Scientist: The target is an adenylyltransferase/cytidyltransferase family protein from Selenomonas montiformis, possibly just one domain. Its sequence is: MKISDVVAKHKKYHVGYIAGVFDLFHIGHLNMFKRAKEQCEYLIVGVVPDEDVIASKHTEPFVPFDERIEMVRSCRYVDEAVRIPVGYGDTDVAWRSLHFDVQFSGSDYEHDPVWLRKKEWLEERGSTMVFFPYTQSTSSTKLKKLIAERLI

The starting nanobody is: QVQLQESGGGLVQAGGSLRLSCAASGNIDNIYRSGWYRQAPGKEREFVASISSSDITQYADSVKGRFTISRDNAKNTVYLQMNSLKPEDTAVYYCAVRVSVMTRRIRVIEYWGQGTQVTVSS

Co-folded model of the target and the binder:
Amino acid sequence: MKISDVVAKHKKYHVGYIAGVFDLFHIGHLNMFKRAKEQCEYLIVGVVPDEDVIASKHTEPFVPFDERIEMVRSCRYVDEAVRIPVGYGDTDVAWRSLHFDVQFSGSDYEHDPVWLRKKEWLEERGSTMVFFPYTQSTSSTKLKKLIAERLI
Amino acid sequence: QVQLQESGGGLVQAGGSLRLSCAASGNIDNIYRSGWYRQAPGKEREFVASISSSDITQYADSVKGRFTISRDNAKNTVYLQMNSLKPEDTAVYYCAVRVSVMTRRIRVIEYWGQGTQVTVSS
Repeated sequence: MKISDVVAKHKKYHVGYIAGVFDLFHIGHLNMFKRAKEQCEYLIVGVVPDEDVIASKHTEPFVPFDERIEMVRSCRYVDEAVRIPVGYGDTDVAWRSLHFDVQFSGSDYEHDPVWLRKKEWLEERGSTMVFFPYTQSTSSTKLKKLIAERLI
Repeated sequence: QVQLQESGGGLVQAGGSLRLSCAASGNIDNIYRSGWYRQAPGKEREFVASISSSDITQYADSVKGRFTISRDNAKNTVYLQMNSLKPEDTAVYYCAVRVSVMTRRIRVIEYWGQGTQVTVSS
């Protein structure tokens, strides 16, 4: 029995990438990693540092960067967790640094012209982007809203 | 280290066909994806086609249905069959391969051939 018949032959991609904030880590985040790892042999997850979250969302994350990346790094589906060197949406910067074969993103962006242009940019360079269907009701937004309602 | 040698370029009339070959030598066991890129004068290099070690293919939209990428594992050679050639296909065609290396983290390295000229006359 050849190793090629057993190990790598069912995974479509070699190096995969997901970027995100991963504030208030929950099952939706974990399921996204699981789905990505089913399609790639090595999964890199980029975590947005605190200063970039503040710059883009104008609020601090609930959980500091060092704790957010440690939660991500501890997931069994994650082979490598990295600090994103530049902002969350900078696919070109991340790709030039990491040279991944596929970026995974949530389905909310599947019809977004900006994200479709990022996909085209990757495909011009022999890589691609895959969008996952939405499958989980828990989100950081829902959790933050619930917390705010209870702090009165 | 990986060395790549392209061949099969040349002059052809529009509507014609060519087959490019890329022979790989050296430390080829870690090649996981092989592909073709092209660069026309005054333009940036652009992706044409690629094939993985599991025979998963990817094509640029401009060549879908006209070009076919394939592998011959016994010869360590990747082919690009180019049919229905158009003058806009005129370019230097480069073979490239992706190799992954694990140190503290995974590193993806691309190796490139020197290129072969394809000229399509009208």

Where does it sit?

Colleague: On a patch of loops, strands and helix, with both charged and aromatic side chains. Every structure and outcome here comes from computational prediction, with no assay behind it. Numbering is sequential along each chain, without an antibody scheme.

Scientist: Each step is compared with the baseline, the best design so far. The binder's Arg105, in CDR3, packs and forms a salt bridge with the target's Glu80. Does Arg105Tyr leave binding better or worse?

Colleague: Neither; predicted binding is about equal, so the baseline stays. Tyrosine still packs against Glu80, and the binder's Ile106 gains a backbone hydrogen bond to the target's Tyr42. The salt bridge seems replaceable.

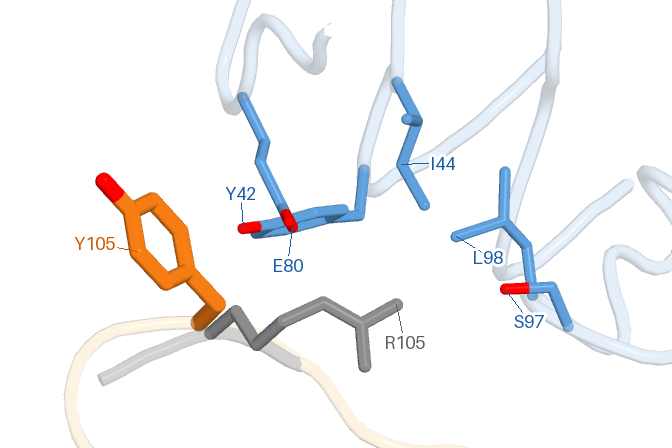
Arg105Tyr near the target's Glu80 and Tyr42, with the old side chain gray, the new one orange and target residues blue. These views use one predicted model apiece and draw its polar contacts as dashes; the text counts only contacts that most of the models share.

Scientist: Gln58, in CDR2, hydrogen-bonds to the backbone of the target's Ser127. Should I worry about Gln58Met?

Colleague: No, it is predicted to enhance binding and joins the baseline. Methionine only grazes the target's Gly126, Ser127 and Thr128. A flexible nonpolar chain may suit this spot, though such light contact hardly explains the gain.

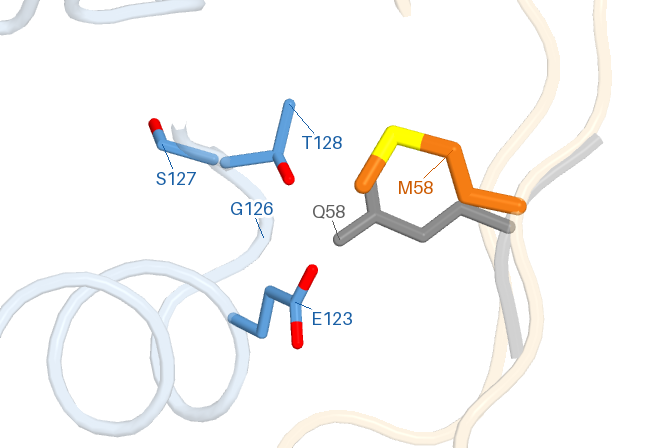
Gln58Met near the target's Gly126, Ser127 and Thr128.

Scientist: In CDR3, Arg98 forms a salt bridge with the target's Asp101 and hydrogen-bonds to its Ser127 and Arg125 backbone. Met102 rests on the target's Tyr42, and Val108 on its Val15 and His99. Characterise Arg98His, Met102Leu and Val108Thr together.

Colleague: Strongly unfavourable in the prediction, with no reliable pose. Histidine is shorter than arginine and mostly uncharged, so it may fail to pair with Asp101, but any of these substitutions could contribute.

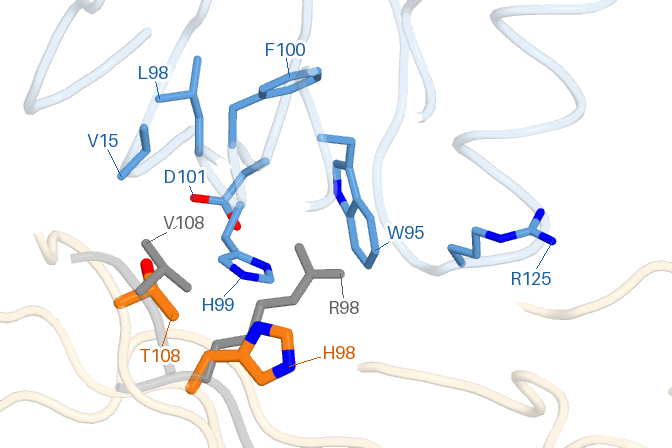
Arg98His and Val108Thr near the target's Val15, His99 and Asp101.

Scientist: Tyr32, in CDR1, packs against the target's His14 and Asp101, hydrogen-bonding to the latter. Ile56 lies against the target's Lys12, and Ile106 against its Tyr42. Explain what Tyr32Glu, Ile56Arg and Ile106Phe do.

Colleague: They severely impair predicted binding, leaving the placement uncertain. Glutamate near Asp101 and arginine near Lys12 could each meet repulsion, and phenylalanine may be too bulky.

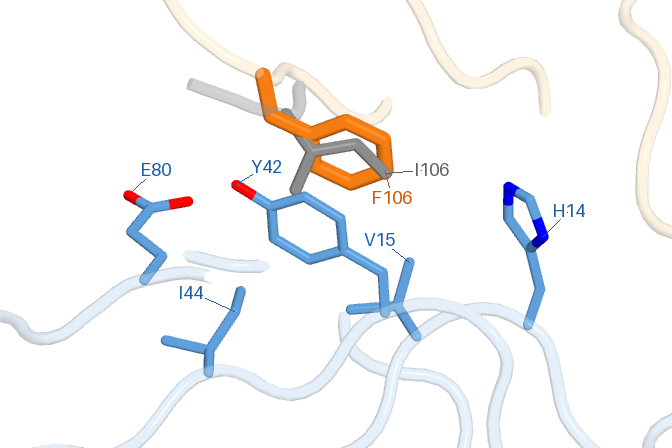
Ile106Phe, overlaid on the earlier design's pose, near the target's Tyr42 and Ile44.

Scientist: How would Tyr32Phe, Arg98Asn and Arg105Ile change the interaction? The old residues reach the target's His14, Asp101, Arg125, Ser127 and Glu80.

Colleague: They would greatly weaken it in the model, and no trustworthy pose emerges. Removing a hydroxyl and both positive charges probably leaves the target's acidic side chains poorly partnered.

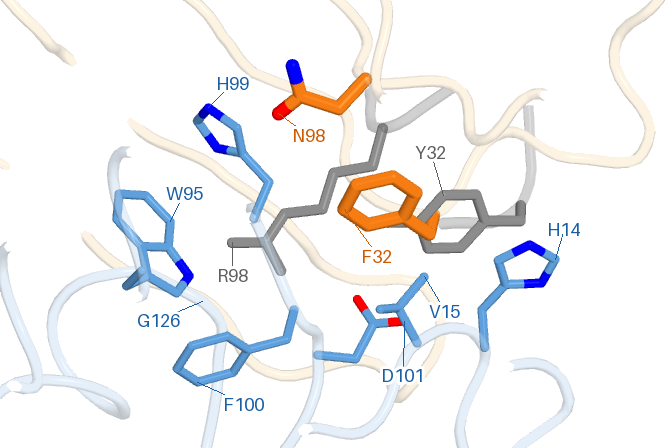
Tyr32Phe and Arg98Asn near the target's His14 and Asp101.

Scientist: Met102 leans on the target's Tyr42. Is it correct that Met102Thr outperforms the baseline?

Colleague: Incorrect; it is predicted to underperform. Threonine keeps no lasting contact with the target, probably being too short to reach the ring.

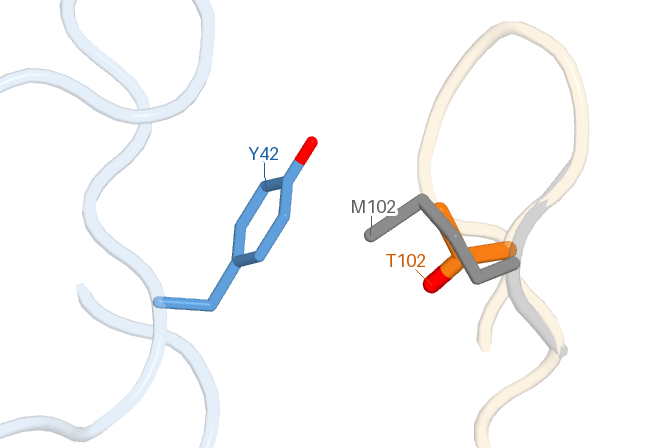
Met102Thr near the target's Tyr42.

Scientist: Arg98 engages the target's Asp101, Arg125 and Ser127, Arg105 its Glu80, and Ile106 its Tyr42. Do Arg98Lys, Arg105Lys and Ile106Val leave binding better or worse?

Colleague: Much worse, as predicted. Both lysines keep their salt bridges and valine still touches Tyr42. However, position 98 loses its hydrogen bonds to Arg125 and Ser127, and the binder's Tyr37 lets go of Arg125. Preserving charge seems insufficient, though no substitution is isolated.

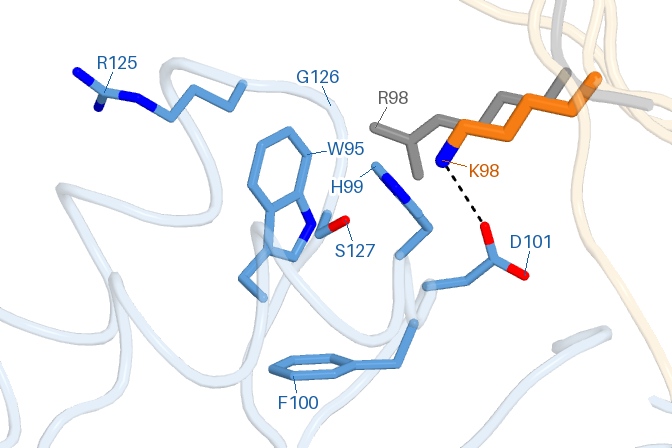
Arg98Lys near the target's Asp101, Arg125 and Ser127.

Scientist: Tyr32 contacts the target's His14 and Asp101. In CDR2, Ser53 brushes its Lys9 and Ile56 meets its Lys12. Should Tyr32Ile, Ser53Ile and Ile56Val worry me?

Colleague: Yes, binding is predicted to worsen sharply, with no dependable pose. Losing the aromatic ring against His14 is one possible cause.

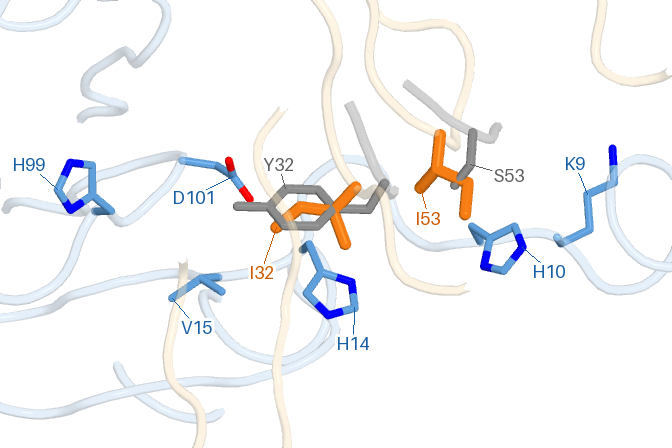
Tyr32Ile and Ser53Ile near the target's Lys9, His14 and Asp101.

Scientist: Characterise Arg98Gln alone, at the arginine linking the target's Asp101, Arg125 and Ser127.

Colleague: Very unfavourable: modelled binding suffers badly. Glutamine scarcely reaches Asp101 and the pose shifts, with the binder's Arg33 pairing with that aspartate as Tyr32 leaves it. Arginine's charge and multiple hydrogen-bond donors probably anchor this region, which fits every replacement tried at 98.

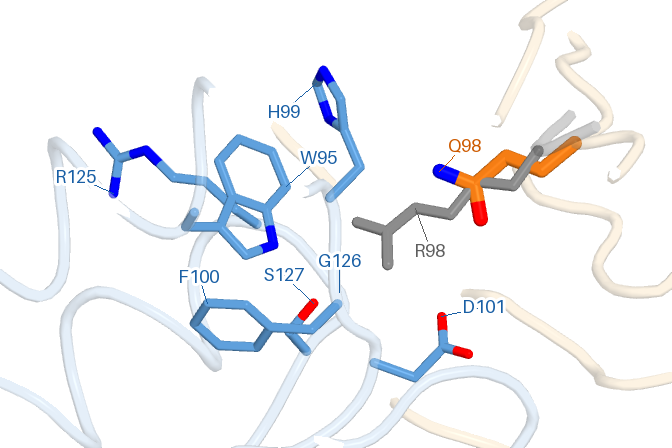
Arg98Gln near the target's Asp101, Arg125 and Ser127.

Scientist: Ile106 packs against the target's Tyr42. Explain what Ile106Leu does.

Colleague: It greatly impairs predicted binding. Leucine still packs there, so the contacts don't explain it. Isoleucine's exact shape may matter for the fit or the loop's conformation.

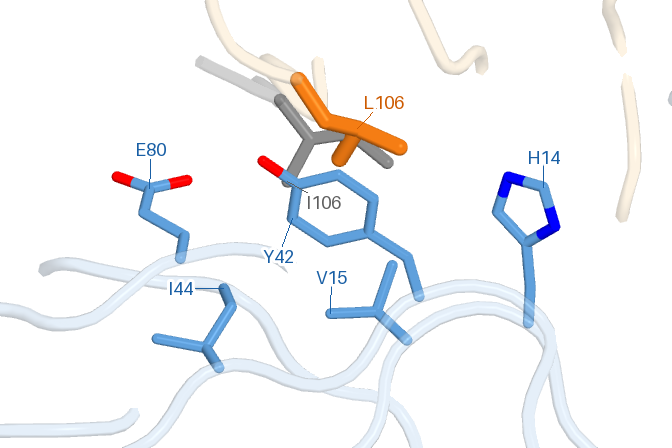
Ile106Leu near the target's Tyr42 and Ile44.

Scientist: How would Arg98Lys, Met102Asp and Arg105His change things, given the old residues' contacts with the target's Asp101, Arg125, Ser127, Tyr42 and Glu80?

Colleague: Predicted binding would weaken drastically, and the model cannot place the binder with confidence. Besides the loss of Arg98, a short, charged aspartate seems a poor partner for Tyr42.

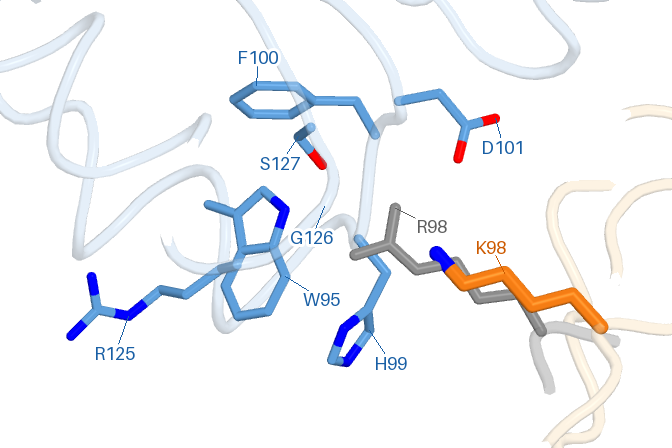
Arg98Lys near the target's Asp101, Gly126 and Ser127.

Scientist: In CDR2, Ser52 has no stable contact, Ser53 skims the target's Lys9, and Ile56 touches its Lys12. Is it correct that Ser52Ala, Ser53Arg and Ile56Leu together outperform the baseline?

Colleague: Correct, in the prediction, and they are carried forward. Arg53 packs and hydrogen-bonds with the target's His10 and forms a salt bridge with its Glu41. Leu56 covers Lys12 and Tyr13, while Ala52 makes no regular contact. The binder's Arg33 engages the target's Asp101 and Gly126, as Tyr32 releases Asp101 and Tyr37 loses its hydrogen bond to Arg125. Broader contact with the His10 loop may explain the gain.

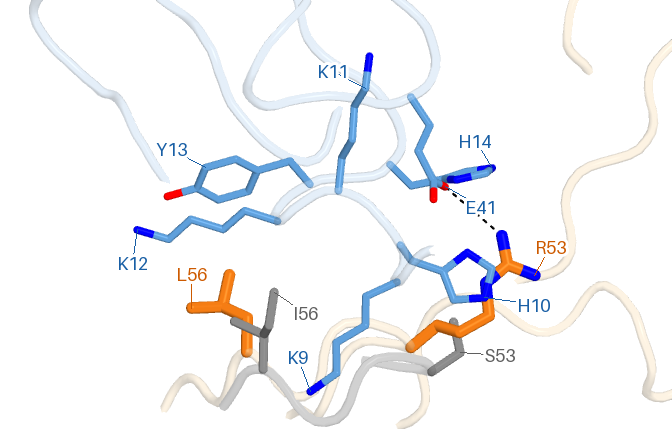
Ile56Leu and Ser53Arg near the target's His10, Lys12, Tyr13 and Glu41.

Scientist: Arg33, in CDR1, now holds the target's Asp101 and Gly126. Ser54 touches its His10 and Lys12, and Ile106 its Tyr42. Is binding better or worse with Arg33Gly, Ser54Met and Ile106Leu?

Colleague: Far worse, by the model. Glycine loses those contacts, methionine keeps only His10, and leucine packs on Tyr42 without isoleucine's backbone hydrogen bond. Ile106Leu was costly alone, so the others' share is unclear.

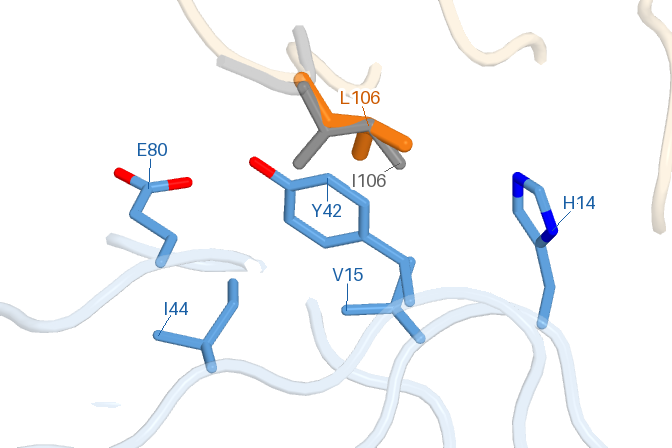
Ile106Leu near the target's Val15, Tyr42 and Ile44.

Scientist: Arg53 contacts the target's His10 and Glu41, Met58 rests on its Gly126 and Ser127, and Ile109 has no consistent partner. Should I worry about Arg53Ser, Met58Gln and Ile109Thr?

Colleague: Yes, predicted binding worsens. Glutamine regains its hydrogen bond to the Ser127 backbone, but neither serine nor threonine holds on to the target. Undoing substitutions from earlier gains probably accounts for it.

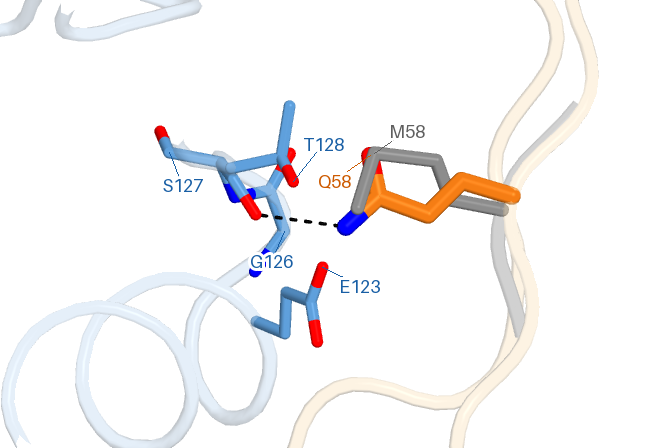
Met58Gln near the target's Gly126 and Ser127.

Scientist: Arg33 engages the target's Asp101 and Gly126, Arg53 its His10 and Glu41, and Arg104, in CDR3, just grazes its Tyr42. Characterise Arg33Lys, Arg53Asn and Arg104Gly.

Colleague: Favourable: predicted binding improves, giving a new baseline. Lysine keeps the Asp101 salt bridge and the hydrogen bond to Gly126's backbone. Asparagine keeps the His10 contacts without reaching Glu41, and glycine has no steady partner. No added contact explains the gain; less positive charge near the target's lysines might help.

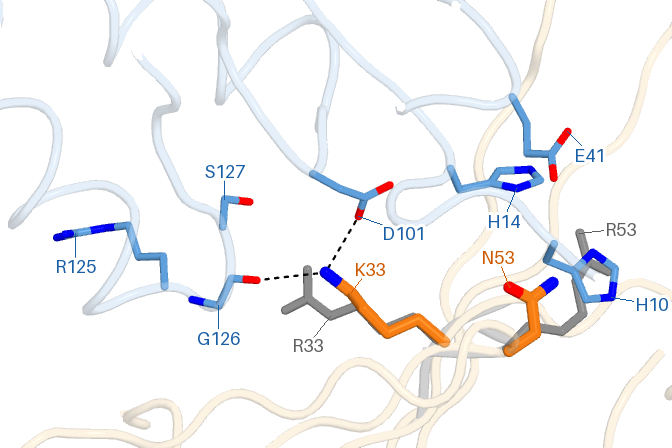
Arg33Lys and Arg53Asn near the target's His10, Asp101 and Gly126.

Scientist: Which design is best overall?

Colleague: That last one, predicted to bind far better than the start. It carries Arg33Lys, Ser52Ala, Ser53Asn, Ile56Leu, Gln58Met and Arg104Gly: QVQLQESGGGLVQAGGSLRLSCAASGNIDNIYKSGWYRQAPGKEREFVASIANSDLTMYADSVKGRFTISRDNAKNTVYLQMNSLKPEDTAVYYCAVRVSVMTGRIRVIEYWGQGTQVTVSS

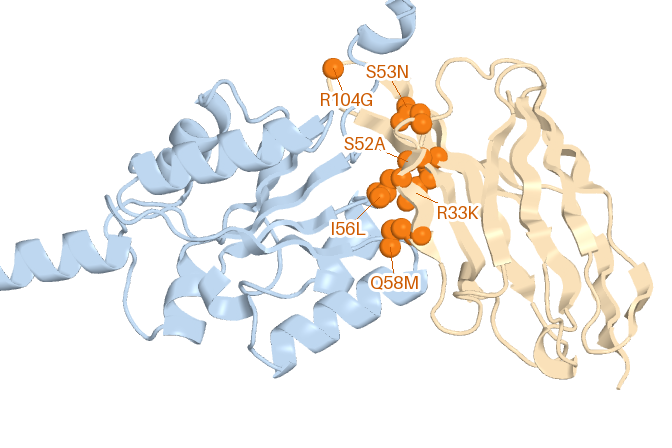
The final complex, with the target pale blue, the binder pale orange and side chains that differ from the start as orange spheres.

Scientist: What does this target want from a binder?

Colleague: The predictions favor Arg98 and a positive residue at 33 facing the target's Asp101, with Met102 and Ile106 against its Tyr42. They favor methionine at 58 beside the target's Gly126 and Ser127. Along its His10 loop they favor a hydrogen-bonding residue at 53, serine at 54 and leucine at 56, though these are never tested singly. The same caveat applies to position 33 and to Tyr32 against the target's His14. Position 105 accepts arginine or tyrosine. The predictions argue against replacing Arg98, shortening Met102 or swapping Ile106, even for leucine.